# Fitting a nanobody to the sheet and loop of a RusA nuclease

How does a binder grip an open β-sheet where greasy and polar side chains sit side by side? It has to cover the nonpolar patches without stripping water from polar groups that get no partner in return. That is the problem at this site on a RusA family crossover junction endodeoxyribonuclease from Rothia, where several strands lie beside a loop.

Target sequence, possibly one domain of the protein: MQEVSFFVPGVPVPQGSKNAGVRNGRAFMYEANKKHKPWRKKIQDAAEQYRGAFAGETPVHIEETYVFERPPSVKPSKRPHMCVKPDLDKLERSTGDSVSAAKVWQDDSRVVSRFSQKLYEDETHLPLGAHITIREVTE

Starting nanobody (VHH): QVQLQESGGGLVQAGGSLRLSCAASGNLAAYPWVGWYRQAPGKEREFVAGIFGGTPTFADSVKGRFTISRDNAKNTVYLQMNSLKPEDTAVYYCAAVNIRLAETYWGQGTQVTVSS

Backbone model:
Amino acid sequence: MQEVSFFVPGVPVPQGSKNAGVRNGRAFMYEANKKHKPWRKKIQDAAEQYRGAFAGETPVHIEETYVFERPPSVKPSKRPHMCVKPDLDKLERSTGDSVSAAKVWQDDSRVVSRFSQKLYEDETHLPLGAHITIREVTE
Amino acid sequence: QVQLQESGGGLVQAGGSLRLSCAASGNLAAYPWVGWYRQAPGKEREFVAGIFGGTPTFADSVKGRFTISRDNAKNTVYLQMNSLKPEDTAVYYCAAVNIRLAETYWGQGTQVTVSS
């Protein structure tokens, strides 16, 4: 019966590559030029308003749409779909871990179904980031 | 396959307020994302504000001046525009996104003109 939706602005980062970016040059943890939170922390922070929304054994469905900027060199006529890294399943893992850390659900085992996709911004006019909907599964 | 109709545009003096409405045919709750975009003459359409479920997002140029709300019972999204400036002059479009199909449905637009 319950449904929540929230948006996480930024560039989605897959699980397992969290360290690959600005590791040493700008001090992997906190670079001064621009304060970056790890992507997982951004998701967790956005999800915290829904702490406890799906308590106990409540089964849930999650939908995740990741919107990326199309590089100017990547033409829609030549590459309409985002067939490049990051891998969608690694984005899903990052999101699942972050939502669990925010205590939105008891743990990942409550997810009984999911829908995920990667889009370039020009395909939908959605803002860059992750658009996440979680809802209770009912019979 | 939602149809959207904007209303509430008009002429207003700088510093004034205006409330735009985006009325949807069909079930607006099926479209978690609804947004407002604007296009000034000779410029590209730009994002203004959007609401995803109940979570608003704003372009930097309008933060603190505009608010957005959603009433699924009335199939309507509202854009409250306060402290209007001449640079806010544009045609304002409402859009809903069918996220699964990656399809955007646009309204016809409503003119907002802010005189100095």

All structures and outcomes here come from computation, and none has been measured. Numbering is sequential along each chain and follows no antibody scheme. Every step mutates the binder and is compared with the running best, initially the starting design.

## CDR3 and CDR2 across the site

Step 1 is V97L, in CDR3, where valine rests against the target's Leu126. The mutation is predicted to destabilize the complex and is dropped. Leucine reaches the same partner and nothing more, so the compact valine may simply fit the space better.

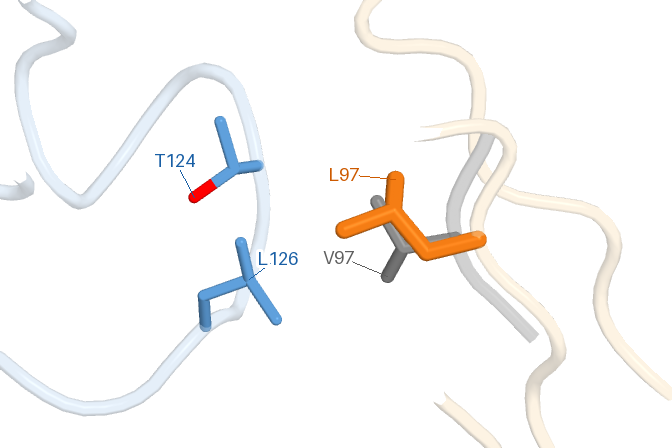
V97L beside target Thr124 and Leu126, with the old side chain gray, the new one orange and target residues blue. Each close-up shows one of several predicted models, with close polar atoms joined by dashes; the text follows the consensus of the predictions, so the two can differ.

Step 2 is F52R+T104S. Phe52 in CDR2 covers target Ser5, Phe6, Phe7, His131 and Ile132, while Thr104 in CDR3 hydrogen-bonds to His125 and the Thr124 backbone. This pair is inferior by the score and is discarded. No reliable binding arrangement emerges. Putting a charge on a largely nonpolar patch is a plausible cause, though neither mutation is tested alone.

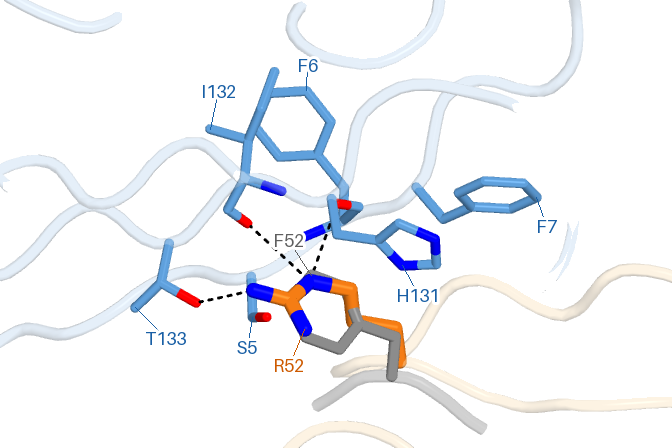
F52R with target Ser5, Phe6, Phe7, His131 and Ile132.

Step 3, R100V, replaces a CDR3 arginine that pairs with target Glu63, leans on Phe115 and lies near the like-charged Arg135. Predicted binding is about the same, so the running best stands. Valine retains the Phe115 contact, and losing the salt bridge may be offset by relief from repulsion.

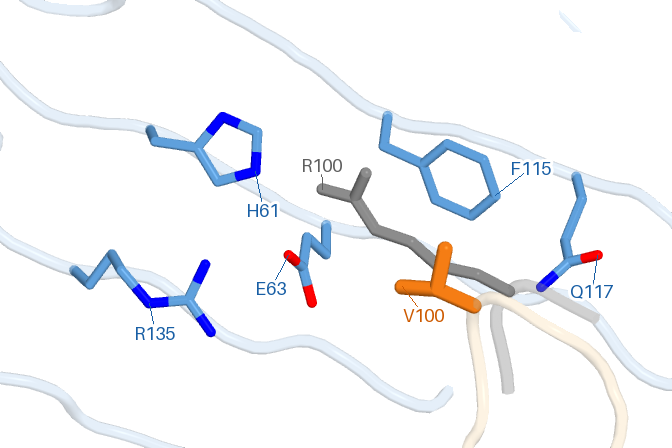
R100V with target Glu63, Phe115 and Arg135.

Step 4 combines G53K+T104S. Gly53 in CDR2 only grazes target Ser5, and Thr104 has its hydrogen bonds to Thr124 and His125. The score hardly moves, and neither mutation is kept. Lys53 lies against Glu3 and Ser5 and forms a salt bridge with Glu3, while Ser104 merely touches Thr124. Gains and losses might cancel. Since serine is tolerated here, suspicion for step 2 falls more on Arg52.

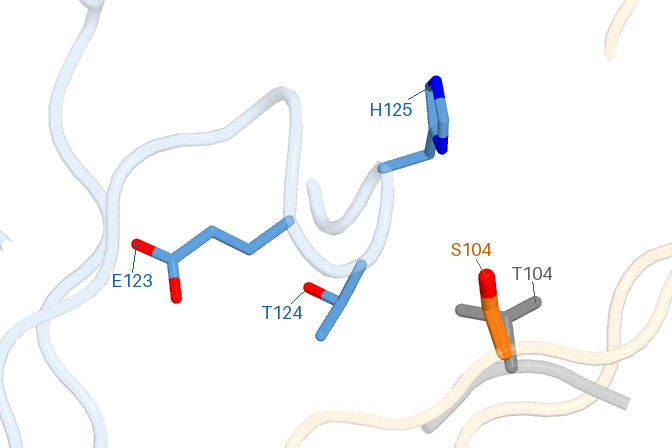
T104S with target Glu123, Thr124 and His125.

In step 5, G53S+I99V, that glycine near Ser5 changes along with Ile99 of CDR3, which contacts target Thr65 and hydrogen-bonds through its backbone to Gln117. The pair is expected neither to help nor to hurt, and is set aside. Ser53 meets Ser5, and Val99 adds Leu126 to the existing partners. The binder's Arg100 gains a backbone bond to Gln117 and Thr104 settles against His125, but Phe52 loses Ile132. It looks like an even exchange.

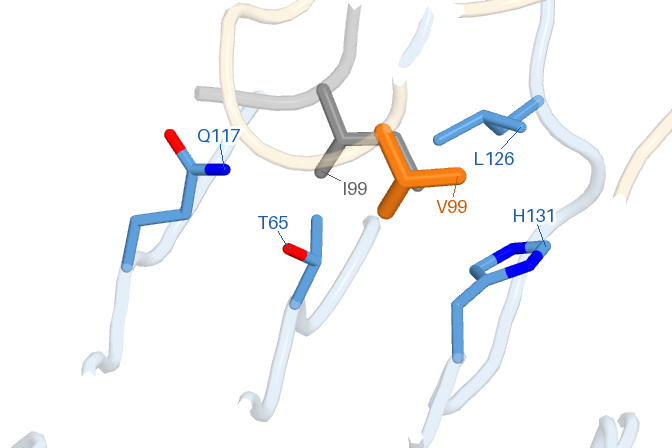
I99V with target Thr65, Gln117, Leu126 and His131.

## CDR2 and its neighbors

Step 6 tries G53R alone, again at the glycine skimming Ser5. Predicted stability is essentially unchanged, and glycine stays. Arginine forms a salt bridge with target Glu3 and hydrogen-bonds to Ser5, while the binder's Thr104 loses its bond to His125. Neither basic residue at 53 has paid off, perhaps because holding a flexible, well-hydrated side chain in place costs as much as it returns.

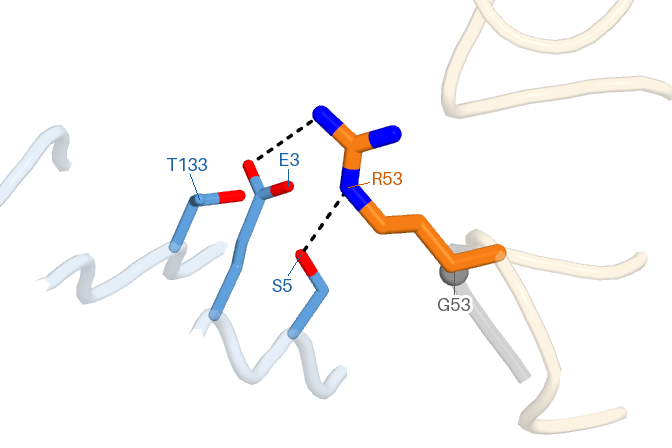
G53R with target Glu3, Ser5 and Thr133.

Step 7 is T57L, at a CDR2 threonine lying against target Phe7. The design scores level with the running best and is not adopted. Leucine touches both Phe7 and Pro127, so there seems to be room for a larger nonpolar group but little reward for it.

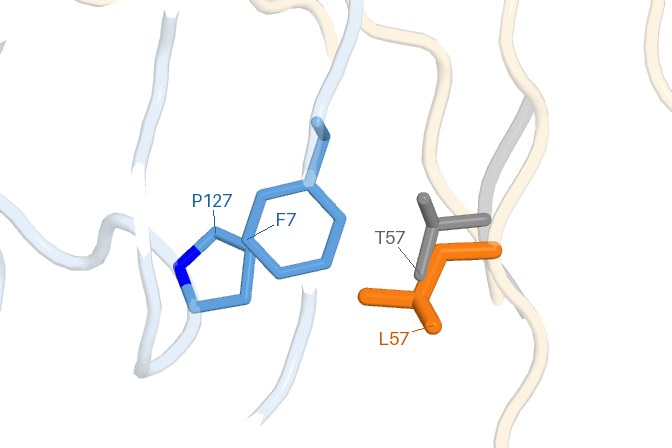
T57L with target Phe7 and Pro127.

Step 8, T57D+R100P, changes that same threonine and the arginine that meets Glu63 and Phe115. The result is predicted to bind worse and is dropped. Its placement on the target is too uncertain to read contacts from. Aspartate may be poorly solvated beside Phe7, or proline may distort CDR3. The neutral R100V suggests that losing arginine is not the whole explanation.

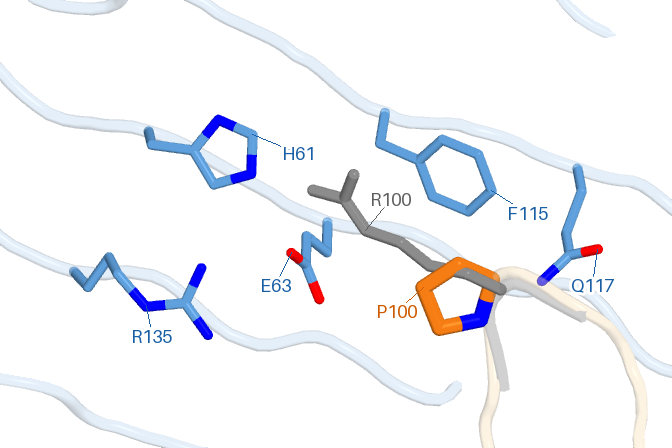
R100P with target Glu63, Phe115, Gln117 and Arg135.

Step 9 is W33E+G54V. Trp33 in CDR1 covers target Leu126 and Pro127, whereas Gly54 in CDR2 just brushes Ser5. Together the mutations are expected to hurt, and both are discarded. The model finds no dependable docking. My inference is that a carboxylate is a poor substitute for an aromatic ring against leucine and proline, although W33E is not isolated.

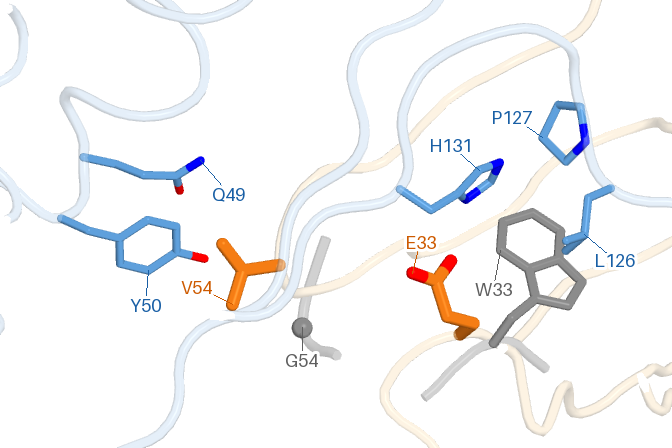
W33E+G54V with target Tyr50, Leu126, Pro127 and His131.

Step 10, T55V, removes the hydroxyl from a CDR2 residue in faint contact with target Ser5, Phe6, Phe7, Gln49 and Tyr50. Predicted binding holds steady, so threonine remains. Valine only skims Ser5 and Tyr50, and the Thr104 bond to His125 disappears. Position 55 probably contributes little in this arrangement.

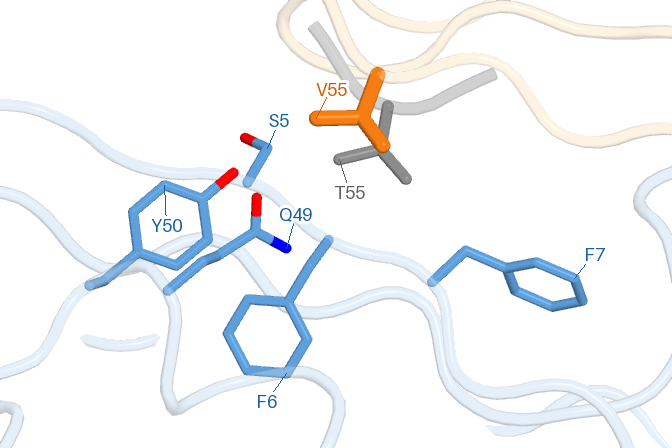
T55V with target Ser5, Phe6, Phe7, Gln49 and Tyr50.

Step 11 joins T55V+R100V, changing the loosely engaged threonine and the arginine beside Glu63 and Phe115. By the score it is a tie, and nothing carries forward. Val55 has no lasting partner, Val100 keeps Phe115, and Thr104 again lets go of its His125 bond. Two individually neutral mutations stay neutral together.

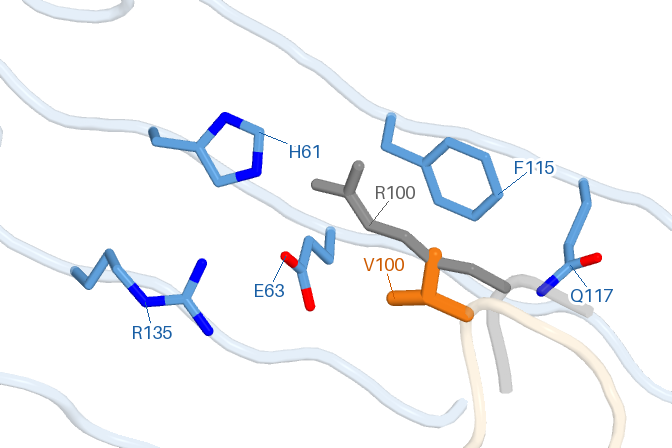
R100V with target Glu63, Phe115 and Arg135.

Step 12 is F52H, at the ring spanning target Ser5 through Phe7, His131 and Ile132. The complex is predicted to be about as stable as before, and phenylalanine stays. Histidine keeps all those partners except Ile132 and hydrogen-bonds to His131. The binder's Arg100 also gains a backbone bond to Gln117, and Thr104 rests against His125. Set beside step 2, this suggests that a flat, mostly uncharged ring suits the position.

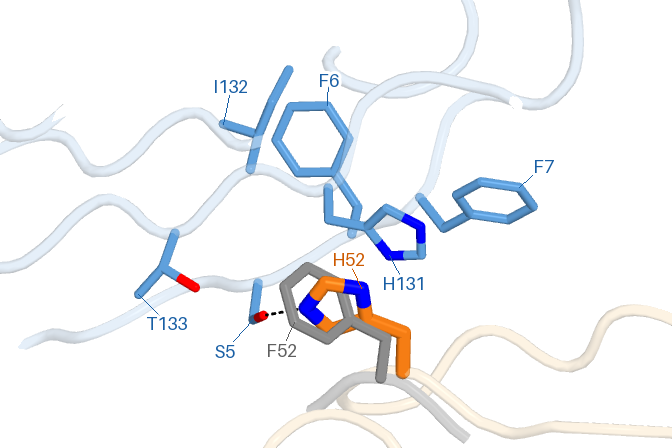
F52H with target Ser5, Phe6, Phe7, His131 and Ile132.

## CDR1 and the adjoining loops

Step 13 is P32V+G54V. Pro32 in CDR1 lies at the fringe of target Ser5 and Thr133, and Gly54 at the fringe of Ser5. No appreciable change in binding is predicted, so the pair is left behind. Val32 is just as loosely engaged and Val54 grazes Tyr50, while Thr104 trades its His125 hydrogen bond for simple contact. The tolerance of Val54 points toward Glu33 as the trouble in step 9.

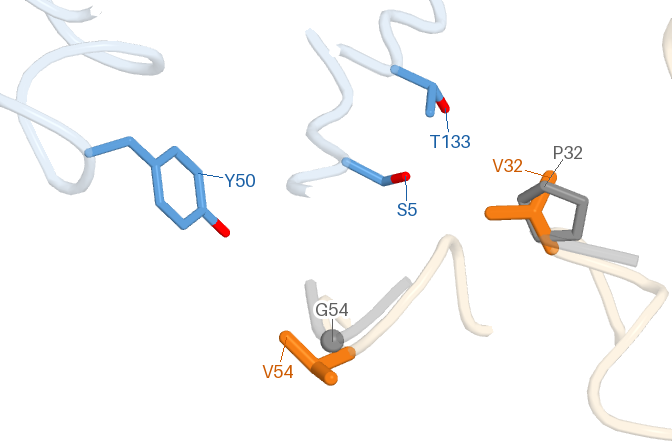
P32V+G54V with target Ser5, Tyr50 and Thr133.

Step 14, P32K, replaces the same proline near Ser5 and Thr133. This design is predicted to bind far better and becomes the running best. Lysine lies along target Thr133 and forms a salt bridge with Glu3, although Thr104 loses its His125 bond. Valine brought no gain here in step 13, so reach and charge probably matter more than removing proline. Glu3 pairing brought no net gain from position 53, which suggests that the approach geometry or the Thr133 contact also counts.

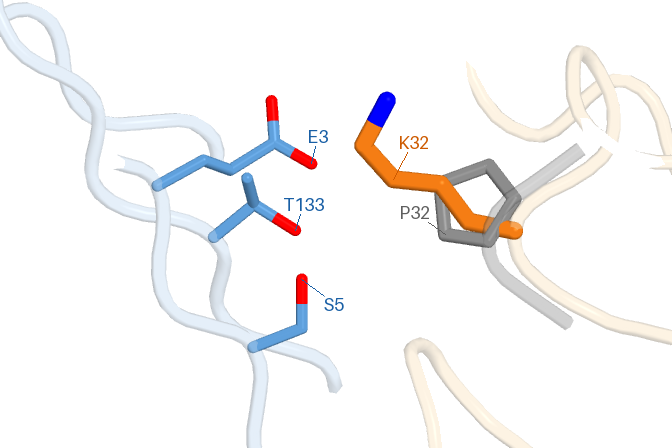
P32K with target Glu3, Ser5 and Thr133.

Step 15 adds W33Y+I99L. In the running best, Trp33 touches target Leu126, Pro127 and His131, and Ile99 meets Thr65 with its backbone bonded to Gln117. The pair is superior by the score, and both are carried forward. Tyrosine keeps Leu126 and Pro127 but leaves His131. Leucine retains its predecessor's contacts and adds Leu126, and the binder's framework Phe47 now reaches Pro127. The smaller ring and reshaped aliphatic side chain may let the target loop nestle closer, but the credit cannot be divided.

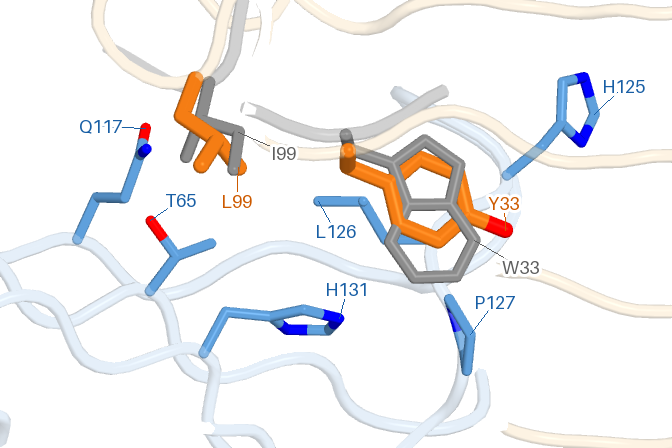
W33Y+I99L with target Thr65, Gln117, Leu126, Pro127 and His131.

## CDR2 and CDR3 at either side of the sheet

Step 16 is G54D+P56E, at two CDR2 positions that now make no consistent contact with the target. The combination is predicted to stabilize the complex and gives a new running best. Asp54 rests against target Tyr50 and hydrogen-bonds to it, and its backbone bonds to that of Ser5. The binder's Thr55 gains a hydrogen bond to the Phe7 backbone, while Glu56 remains without a partner. CDR2 appears to fasten onto the strand edge. Asp54 is the visible participant, but replacing Pro56 could be what lets the loop adopt this shape.

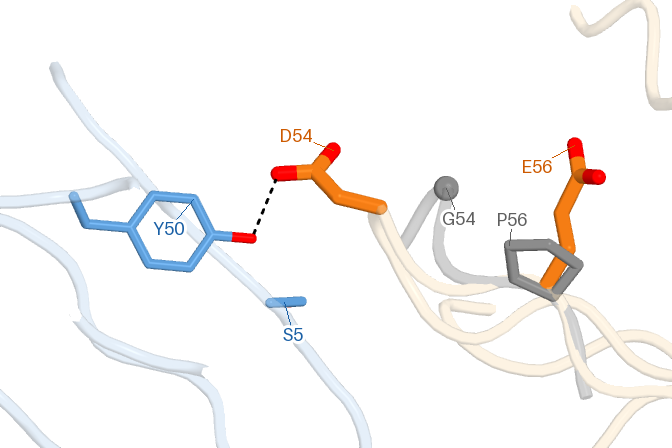
G54D+P56E with target Ser5 and Tyr50.

Step 17 is L99W+R100N. Leu99 now contacts target Thr65 and His131 and keeps the Gln117 backbone bond, while Arg100 engages Glu63 and Phe115. The mutant is predicted to bind far worse and is rejected. Tryptophan makes only glancing contact with Glu63, Asn100 is left with a backbone bond to Gln117, and the binder's Val97 loses contact with Thr124. Isoleucine, valine and leucine were all accommodated at 99, so the bulky indole may displace CDR3. Losing Phe115, which Val100 preserved, could contribute too.

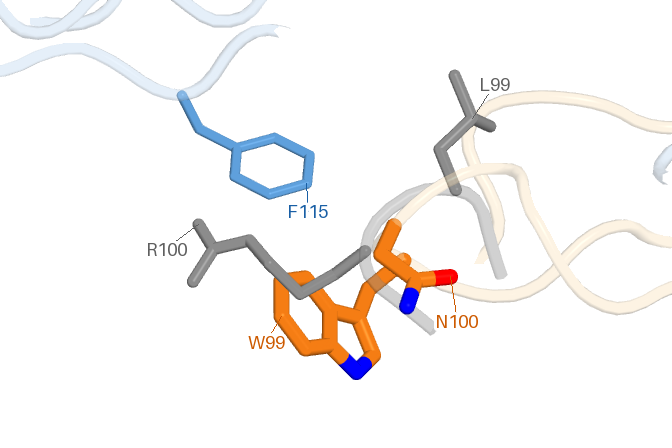
L99W+R100N near target Phe115, with the old binder overlaid on the new pose.

## What this target wants from a binder

The overall best is the step 16 design, carrying P32K+W33Y+G54D+P56E+I99L. It is predicted to bind far better than the start, with a confidently modelled interface.

Final sequence: QVQLQESGGGLVQAGGSLRLSCAASGNLAAYKYVGWYRQAPGKEREFVAGIFGDTETFADSVKGRFTISRDNAKNTVYLQMNSLKPEDTAVYYCAAVNLRLAETYWGQGTQVTVSS

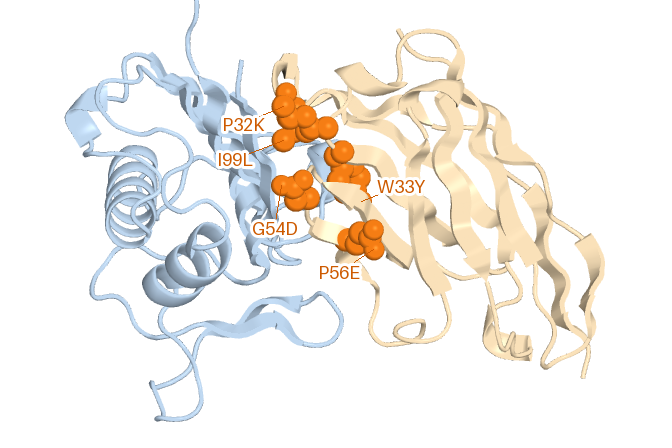
The final complex, with the target pale blue, the binder pale orange and side chains that differ from the start as orange spheres.

The predictions favor aromatic rings over the target's nonpolar patches: Phe52, or histidine, on the surface around Phe7 and His131, and Tyr33 with Phe47 at the Leu126–Pro127 loop. The binder's framework Tyr37 and Trp106 hold target His125. In CDR3, modest nonpolar side chains fit best, with Val97 at Leu126, Leu99 at Thr65 and His131, and Ala102 at Leu119. Position 100 accepts arginine or valine, both of which cover Phe115.

Around that core, the predictions favor well-placed polar groups. Lys32 gives the clearest single gain, although the final model retains its Thr133 contact without the Glu3 salt bridge. Asp54 and Thr55, in a loop that also carries Glu56, supply hydrogen bonds to Tyr50 and the exposed backbone of Ser5 and Phe7.

Extra contacts from positions 53 and 57 bring little predicted benefit, and leucine at 97 is disfavored. On the weaker evidence of paired mutations, the predictions also argue against charges at 33, 52 and 57, tryptophan at 99, and proline or asparagine at 100.